# Side-chain substitutions in a minibinder against YojE

A lone tyrosine, able both to pack and to hydrogen-bond, stood out on the helical surface examined here, amid aliphatic side chains, small hydroxyl groups and scattered charges. It belonged to the target, YojE from Bacillaceae, which was paired with a 92-residue minibinder.

Target sequence: MAGSFDEILEAYRQVWKNRPLLDKGKSPEEILKEAIMRELEDRNSHPRVRKSIPEKYLFATSRIIESDLSSSEKVVLIQLHIELASQLKNGTDAQG

Starting binder: MSREEFIFKINKFALPLFKTGNEEILEAFKKFNDVVADGKKGNEEYLEEMKNFLEAVKKVKSAEELDEIEAYKLSKLIKILEDEIEEVEKNQ

The two are predicted to dock like this:
């Protein structure tokens, strides 16, 4: 395993330093996945001007690549972004 | 397929590149991503940066110690990039 979700969440916090990730009884996995999905869905923007999931993914992976994280940390975070972006694209249609 | 969706498609095959930590390939990937992110870039700039990225991928594939799965992923990446280049050139 390429580290626990505690370690992966800490790596994420190093890259997204201005995003306070509150632990309100949620597991590190839940905290991390919700933060990534919120960013990929562009939830901070008005619904009519939200960027697409592929566009947000592009910005997120570029940011991870430029960071001081180890190569292993970069791979794990990028892989998680791929998995979650795929889920959101498919789940958005299913939510109907 | 949008250019952003194309980048998303190829990134699962590009993961071995990020593992290498090779600065040349990371720079080429970033430049290609930047052209896609800039909605004002035309097909000429898109093709140029995609070709630059393709050449960098080929260098990594030939120069780095890759396991069988990694080599397969980069071979797929090369094929996908070559097909997209051909498609974009055909539709000019």
């Amino acid at each position: 395993m390429a580290g626990s979700f505690d370690e992966i969440l800490e790596a994420y916090r190093q890259v997204w330093k201005n995003r306070p990730l509150l632990d309100k009884g949620k597991s590190p996995e839940e905290i991390l996945k919700e933060a990534i999905m919120r960013e990929l869905e562009d939830r901070n923007s008005h619904p009519r001007v939200r960027k697409s999931i592929p566009e947000k993914y592009l910005f997120a992976t570029s940011r991870i690549i430029e960071s001081d994280l180890s190569s292993s940390e970069k791979v794990v975070l990028i892989q998680l972004h791929i998995e979650l972006a795929s889920q959101l694209k498919n789940g958005t249609d299913a939510q109907g | 397929m949008s250019r952003e969706e194309f980048i998303f498609k190829i990134n699962k095959f590009a993961l071995p590149l990020f593992k290498t930590g090779n600065e040349e390939i990371l720079e080429a990937f970033k430049k290609f991503n930047d052209v896609v992110a800039d909605g004002k870039k035309g097909n000429e700039e898109y093709l140029e940066e995609m070709k630059n990225f393709l050449e960098a991928v080929k260098k990594v594939k030939s120069a780095e110690e890759l396991d069988e799965i990694e080599a397969y992923k980069l071979s797929k990446l090369i094929k996908i990039l070559e097909d997209e280049i051909e498609e974009v050139e055909k539709n000019q």

Every structure and every effect on binding described here came from computation rather than experiment. Each variant was made from, and compared with, the best design up to that point, called the parent sequence.

## F8H

The F8H variant was predicted to bind about as tightly as the parent sequence. The starting binder had no reliable placement on the target, and exchanging Phe8 in its first helix for a smaller, more polar ring did not supply one.

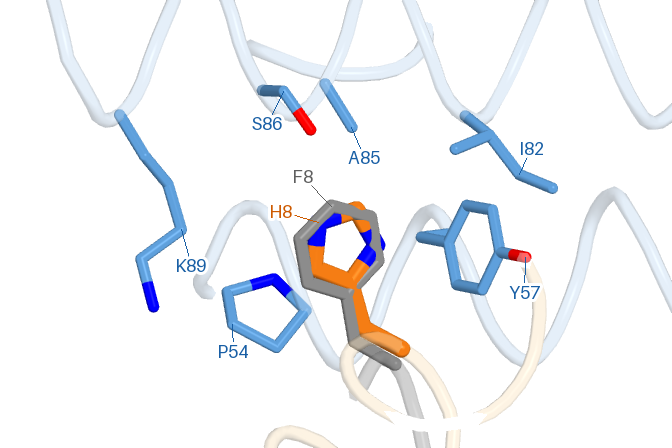
F8H is shown with the old side chain in gray, the new one in orange, and target residues including Tyr57, Ile82 and Lys89 in blue. Each close-up shows one of several predicted models, with close polar atoms joined by dashes; the text goes by what most predictions agree on, which may be fewer bonds.

## E5F

Following E5F, modelled binding was about as strong as before. An aromatic ring replaced a carboxylate on helix 1, but the added hydrophobic surface left the binder's position unresolved.

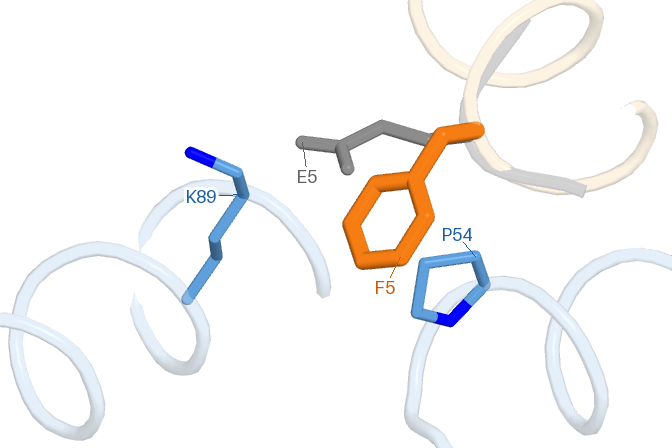
E5F is shown with target Pro54 and Lys89.

## L15F/F29W

In the L15F/F29W variant, predicted recognition of the target was essentially unchanged. Both substitutions enlarged hydrophobic side chains, on helices 1 and 2 respectively, and again no dependable docking emerged.

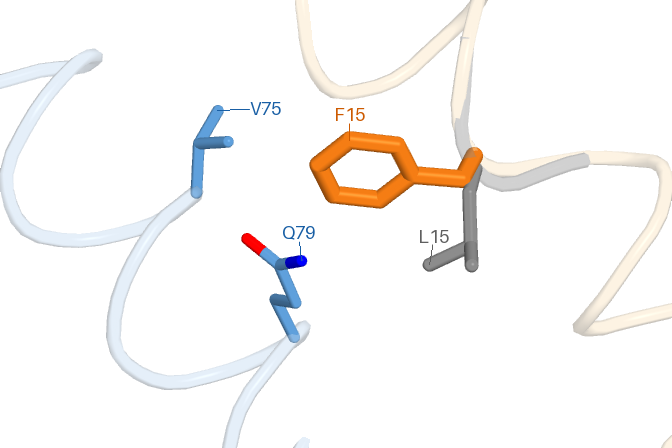
L15F is shown with target Val75 and Gln79, the old binder superimposed on the new pose.

## K19R/K30P

The binder carrying K19R/K30P roughly matched the parent sequence in computed binding. Contacts could now be assigned: Arg19 grazed target Gln79, and Pro30 rested against target Ile65. Proline usually strains a helix, which may have offset any benefit, and the pair was not kept.

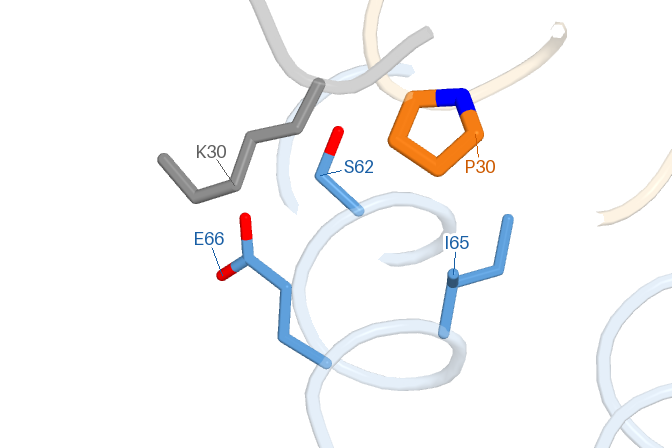
K30P is shown with target Ser62, Ile65 and Glu66.

## F8Y/K19E

According to the model, F8Y/K19E likely had little effect on binding. Tyr8 lay against target Tyr57, Ala85 and Lys89 and hydrogen-bonded to the backbone of Ser86, while Glu19 met target Val75. These plausible contacts brought no advantage, so the starting design remained the parent sequence.

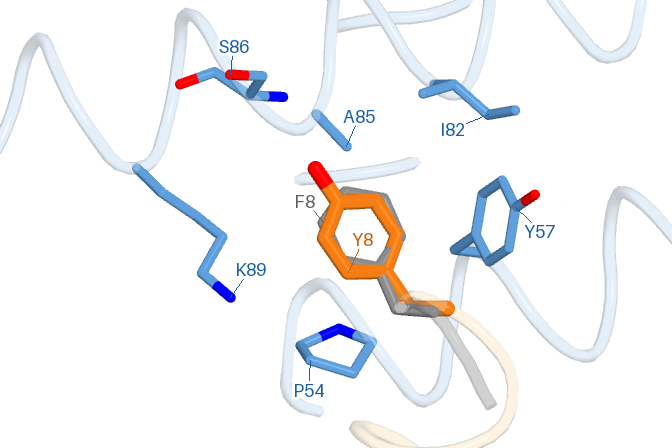
F8Y is shown with target Tyr57, Ala85, Ser86 and Lys89.

## N33Q/A37K

Variant N33Q/A37K was predicted to be strongly affinity-enhancing. Where the parent sequence had no settled position, helix 2 now lay along the target. Gln33 packed against target Leu58 and Ser62 and hydrogen-bonded to Thr61; Lys37 covered target Leu58, Phe59 and Ser62 and hydrogen-bonded to that serine.

Both side chains were longer than their predecessors, which probably let their methylenes cover hydrophobic surface while their polar tips reached the hydroxyls. Neither was tested alone, and both were carried forward.

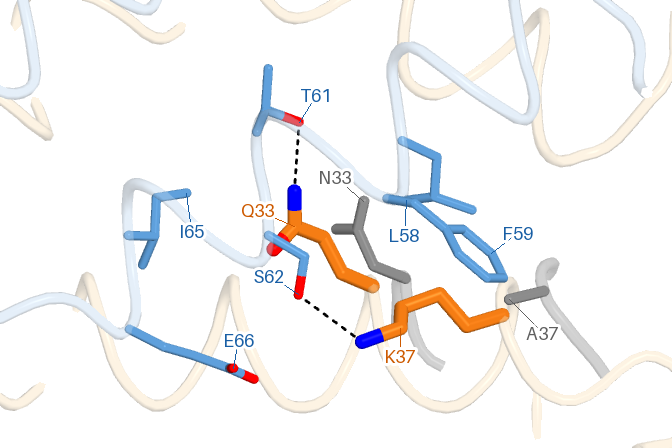
N33Q/A37K is shown with target Leu58, Phe59, Thr61 and Ser62.

## E4W

The complex with the E4W variant was modelled as far less tight than that of its parent sequence. Glu4 on helix 1 had touched target Pro54 and Glu55, despite sharing the latter's charge. Trp4 removed that repulsion and contacted target Glu55 and Leu58, but left Pro54. The bulky indole may have fitted poorly, though the contacts alone did not explain so large a loss.

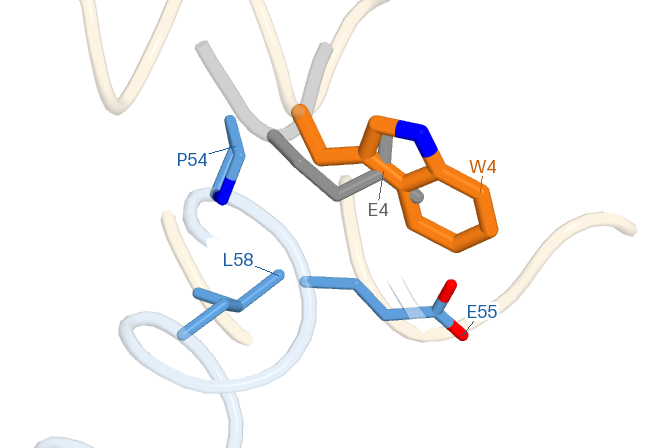
E4W is shown with target Pro54, Glu55 and Leu58.

## F8M/D34S

Following F8M/D34S, the binder was expected to hold the target about as strongly as before. Phe8 had spanned target Tyr57, Ala85, Ser86 and Lys89, whereas Met8 reached Pro54 and Tyr57. Ser34 made no lasting contact, but Asp34's repulsion with target Glu66 was gone, and binder Lys37 formed a salt bridge to that glutamate. Better electrostatics may have balanced reduced packing; neither substitution was retained.

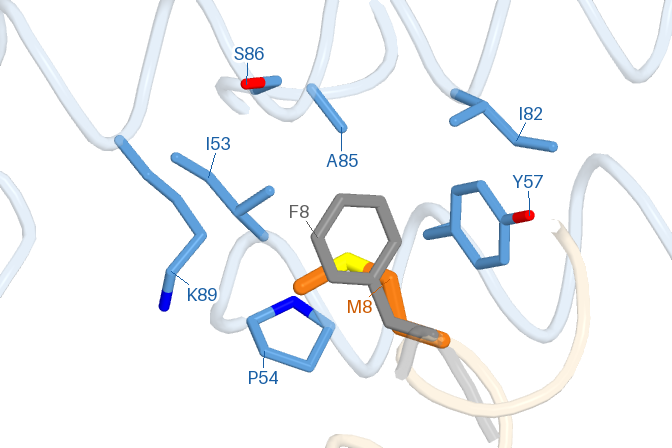
F8M is shown with target Pro54, Tyr57, Ala85 and Lys89.

## Q33R/V36L

In the Q33R/V36L variant, predicted recognition was far poorer. Gln33 had fitted among target Leu58, Thr61 and Ser62, with binder Val36 also against Leu58. With both enlarged, the binder could no longer be placed reliably. Crowding or the added charge could have been responsible.

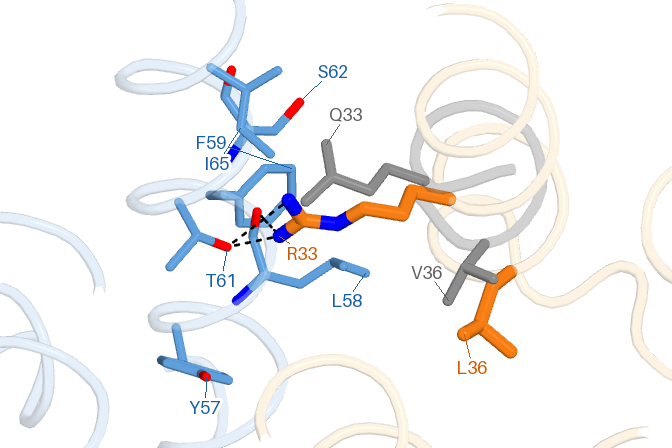
Q33R/V36L is shown with target Leu58, Thr61 and Ser62.

## F18H

The binder carrying F18H underperformed the parent sequence in computed binding. His18 on helix 1 kept the phenylalanine's contacts with target Ile65 and Ile78, but a polar ring presumably suited those aliphatic partners less well. Helix 2 also lost contacts: Phe29 left target Ile65, and Gln33 gave up its hydrogen bond to target Thr61 and its packing against Ser62.

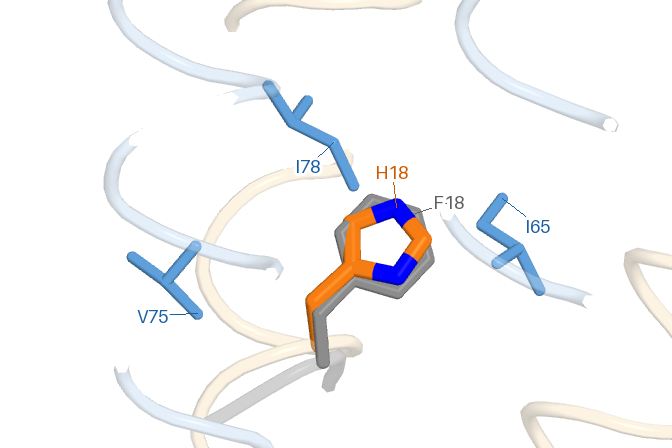
F18H is shown with target Ile65, Val75 and Ile78.

## L26Y

The model indicated that L26Y likely enhanced binding. Leu26 on helix 2 had only brushed target Ile65 and Lys74, whereas Tyr26 packed against both. The longer aromatic side chain probably closed a gap to the isoleucine and the lysine's aliphatic stem. Although binder Phe8 lost contact with target Ser86, this variant became the parent sequence.

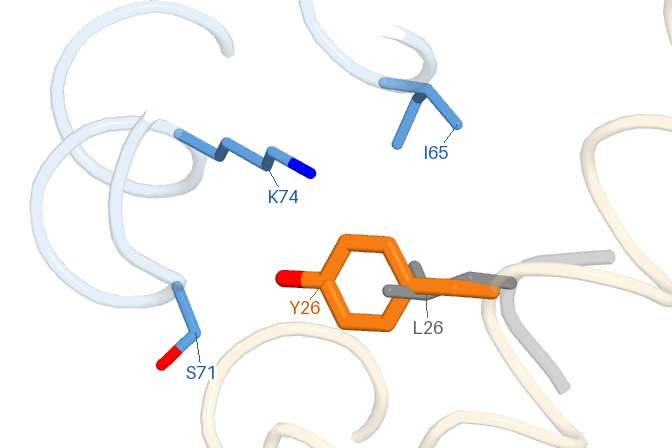
L26Y is shown with target Ile65, Ser71 and Lys74.

## G21V/D34Y

Variant G21V/D34Y was predicted to lower affinity sharply. Val21, in a loop, skimmed target Ser71 as glycine had, and Tyr34 removed the repulsion with target Glu66 without finding a steady partner. Elsewhere, binder Leu15 and Phe18 gained target Val75, and binder Lys30 moved from target Glu66 to Ile65, but binder Asn11 and Tyr26 lost target Ile82 and Lys74, respectively. A less flexible loop may have shifted the helices, though that substitution was not isolated.

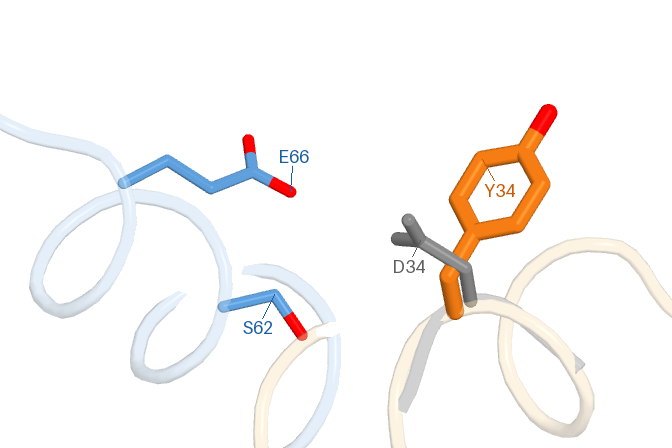
D34Y is shown with target Ser62 and Glu66.

## F8Q/L15H

The F8Q/L15H variant was computed to bind far less tightly than the parent sequence. Phe8 had covered target Tyr57, Ala85 and Lys89, and Leu15 had covered target Ile78, Gln79 and Ile82. Making both polar left no trustworthy binding mode, suggesting that helix 1 depended on this hydrophobic face.

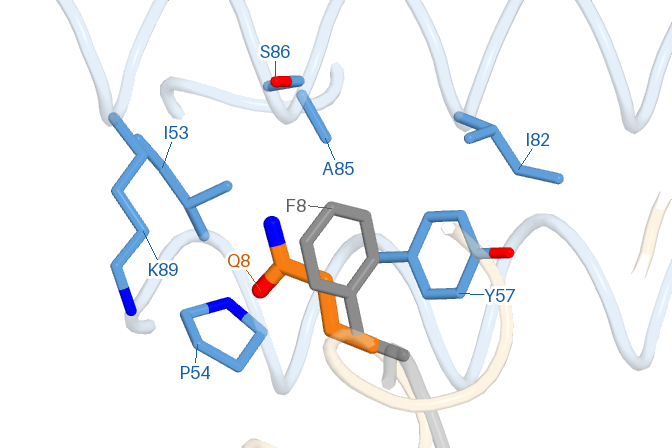
F8Q is shown with target Tyr57, Ile82, Ala85 and Lys89.

## N11D/L74I

Following N11D/L74I, the binder was predicted to bind more strongly. Asp11 on helix 1 preserved the asparagine's hydrogen bond to target Tyr57 and its packing against Tyr57 and Ile82, while binder Phe8 gained target Ile82 and Ser86. A carboxylate may have accepted the phenolic hydrogen bond better than an amide. Binder position 74, on helix 4, made no persistent target contact before or after, but an indirect contribution remained possible. Both substitutions were carried forward.

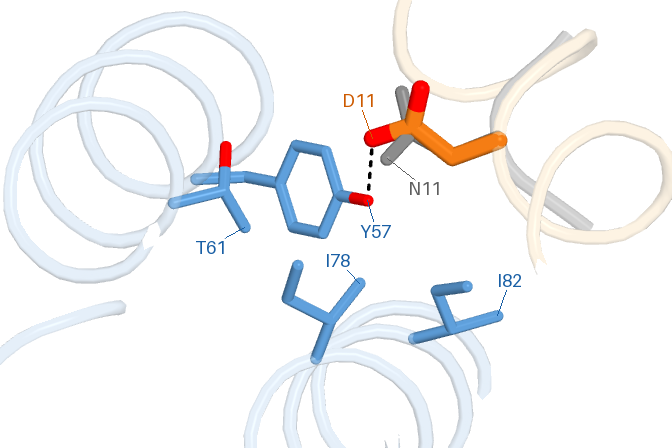
N11D is shown with target Tyr57, Thr61, Ile78 and Ile82.

## E4Y/K19Q

In the E4Y/K19Q variant, modelled recognition was intact but no better. Tyr4 added target Leu58 while keeping Glu55 and, unlike tryptophan, Pro54. Lys19 had lightly touched target Ser71 and Val75; Gln19 packed against Val75 and hydrogen-bonded to target Ser72. Losing the salt bridge between binder Glu5 and target Lys89 may have cancelled these gains, and the parent sequence stood.

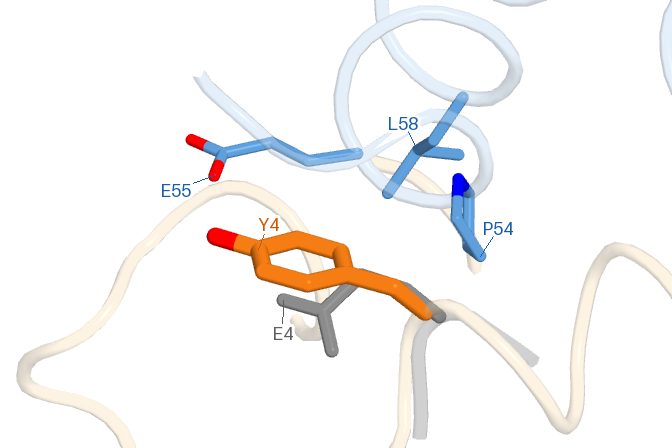
E4Y is shown with target Pro54, Glu55 and Leu58.

## K19E/Q33L

The binder carrying K19E/Q33L was about level with the parent sequence in predicted binding. Glu19 settled against target Val75, while Leu33 packed against target Leu58, Thr61 and Ser62 without the glutamine's hydrogen bond. Filling that space may therefore have mattered more than the bond, unless Glu19 compensated. The pair was not adopted.

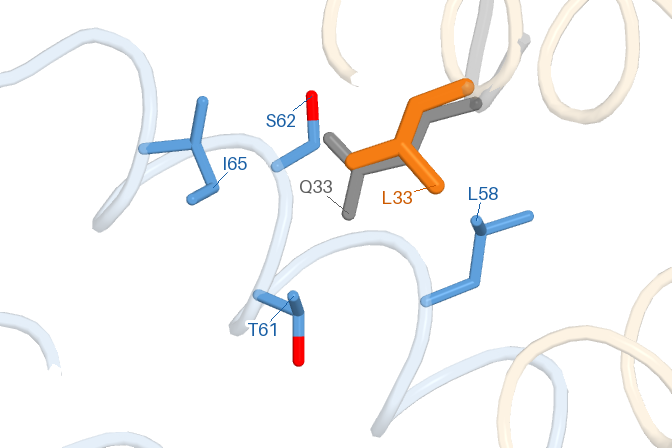
Q33L is shown with target Leu58, Thr61, Ser62 and Ile65.

## L15V/F18Y

By the model's account, L15V/F18Y likely left binding much as it was. The shorter Val15 kept target Gln79 but lost Ile78 and Ile82. Tyr18, like Phe18 in this parent sequence, only grazed target Ser71, Val75 and Ile78, and binder Tyr26 lost target Lys74. The contacts did not explain why these losses were tolerated, and the variant was set aside.

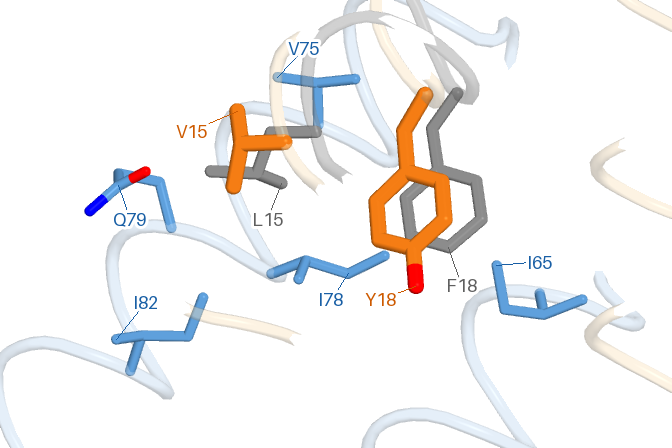
L15V/F18Y is shown with target Val75, Ile78, Gln79 and Ile82.

## K9N

Variant K9N was predicted to preserve affinity. Neither lysine nor asparagine at this helix 1 position engaged the target steadily, so the lost charge probably mattered little. Lys9 was retained.

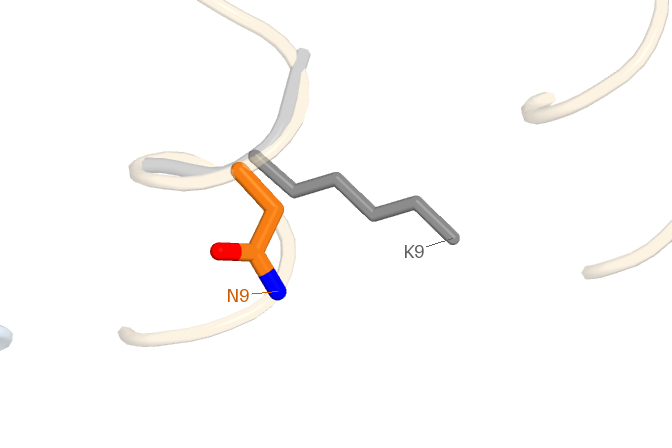
K9N is shown with no target residue near enough to draw.

## The resulting design

The best design was N11D/L26Y/N33Q/A37K/L74I, which had a confidently modelled interface and was predicted to bind far better than the start.

Final binder: MSREEFIFKIDKFALPLFKTGNEEIYEAFKKFQDVVKDGKKGNEEYLEEMKNFLEAVKKVKSAEELDEIEAYKISKLIKILEDEIEEVEKNQ

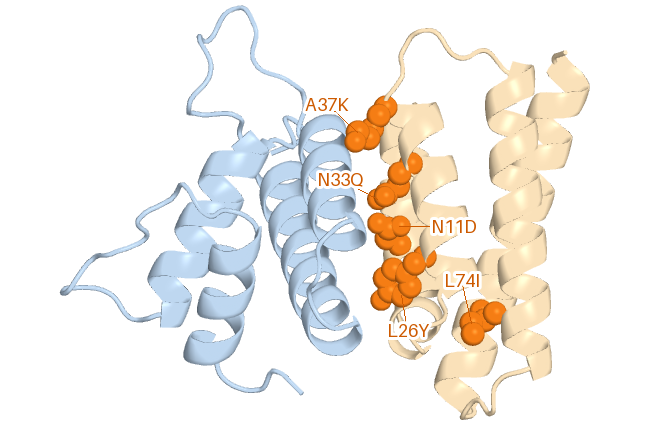
The final complex is shown with the target in pale blue, the binder in pale orange, and side chains that differ from the start as orange spheres.

## What YojE wanted from a binder

On binder helix 1, the predictions favored hydrophobic residues at 8 and 15, facing target Tyr57, Ile78, Ile82 and Ala85. Between them they favored a hydrogen-bond partner for Tyr57, best seen with Asp11 accompanied by Ile74. Binder Glu4 lay against target Pro54, and binder Glu5 paired with target Lys89.

On helix 2, they favored tyrosine at 26, reaching target Ile65 and Lys74, and the Gln33/Lys37 pair across target Leu58, Phe59, Thr61 and Ser62. Leucine was tolerated at 33 alongside Glu19.

The predictions argued against tryptophan at binder position 4, histidine at 18, making both 8 and 15 polar, and the bulkier pairs Q33R/V36L and G21V/D34Y. Added size appeared useful where it closed a gap while leaving the main contacts of both helices in place.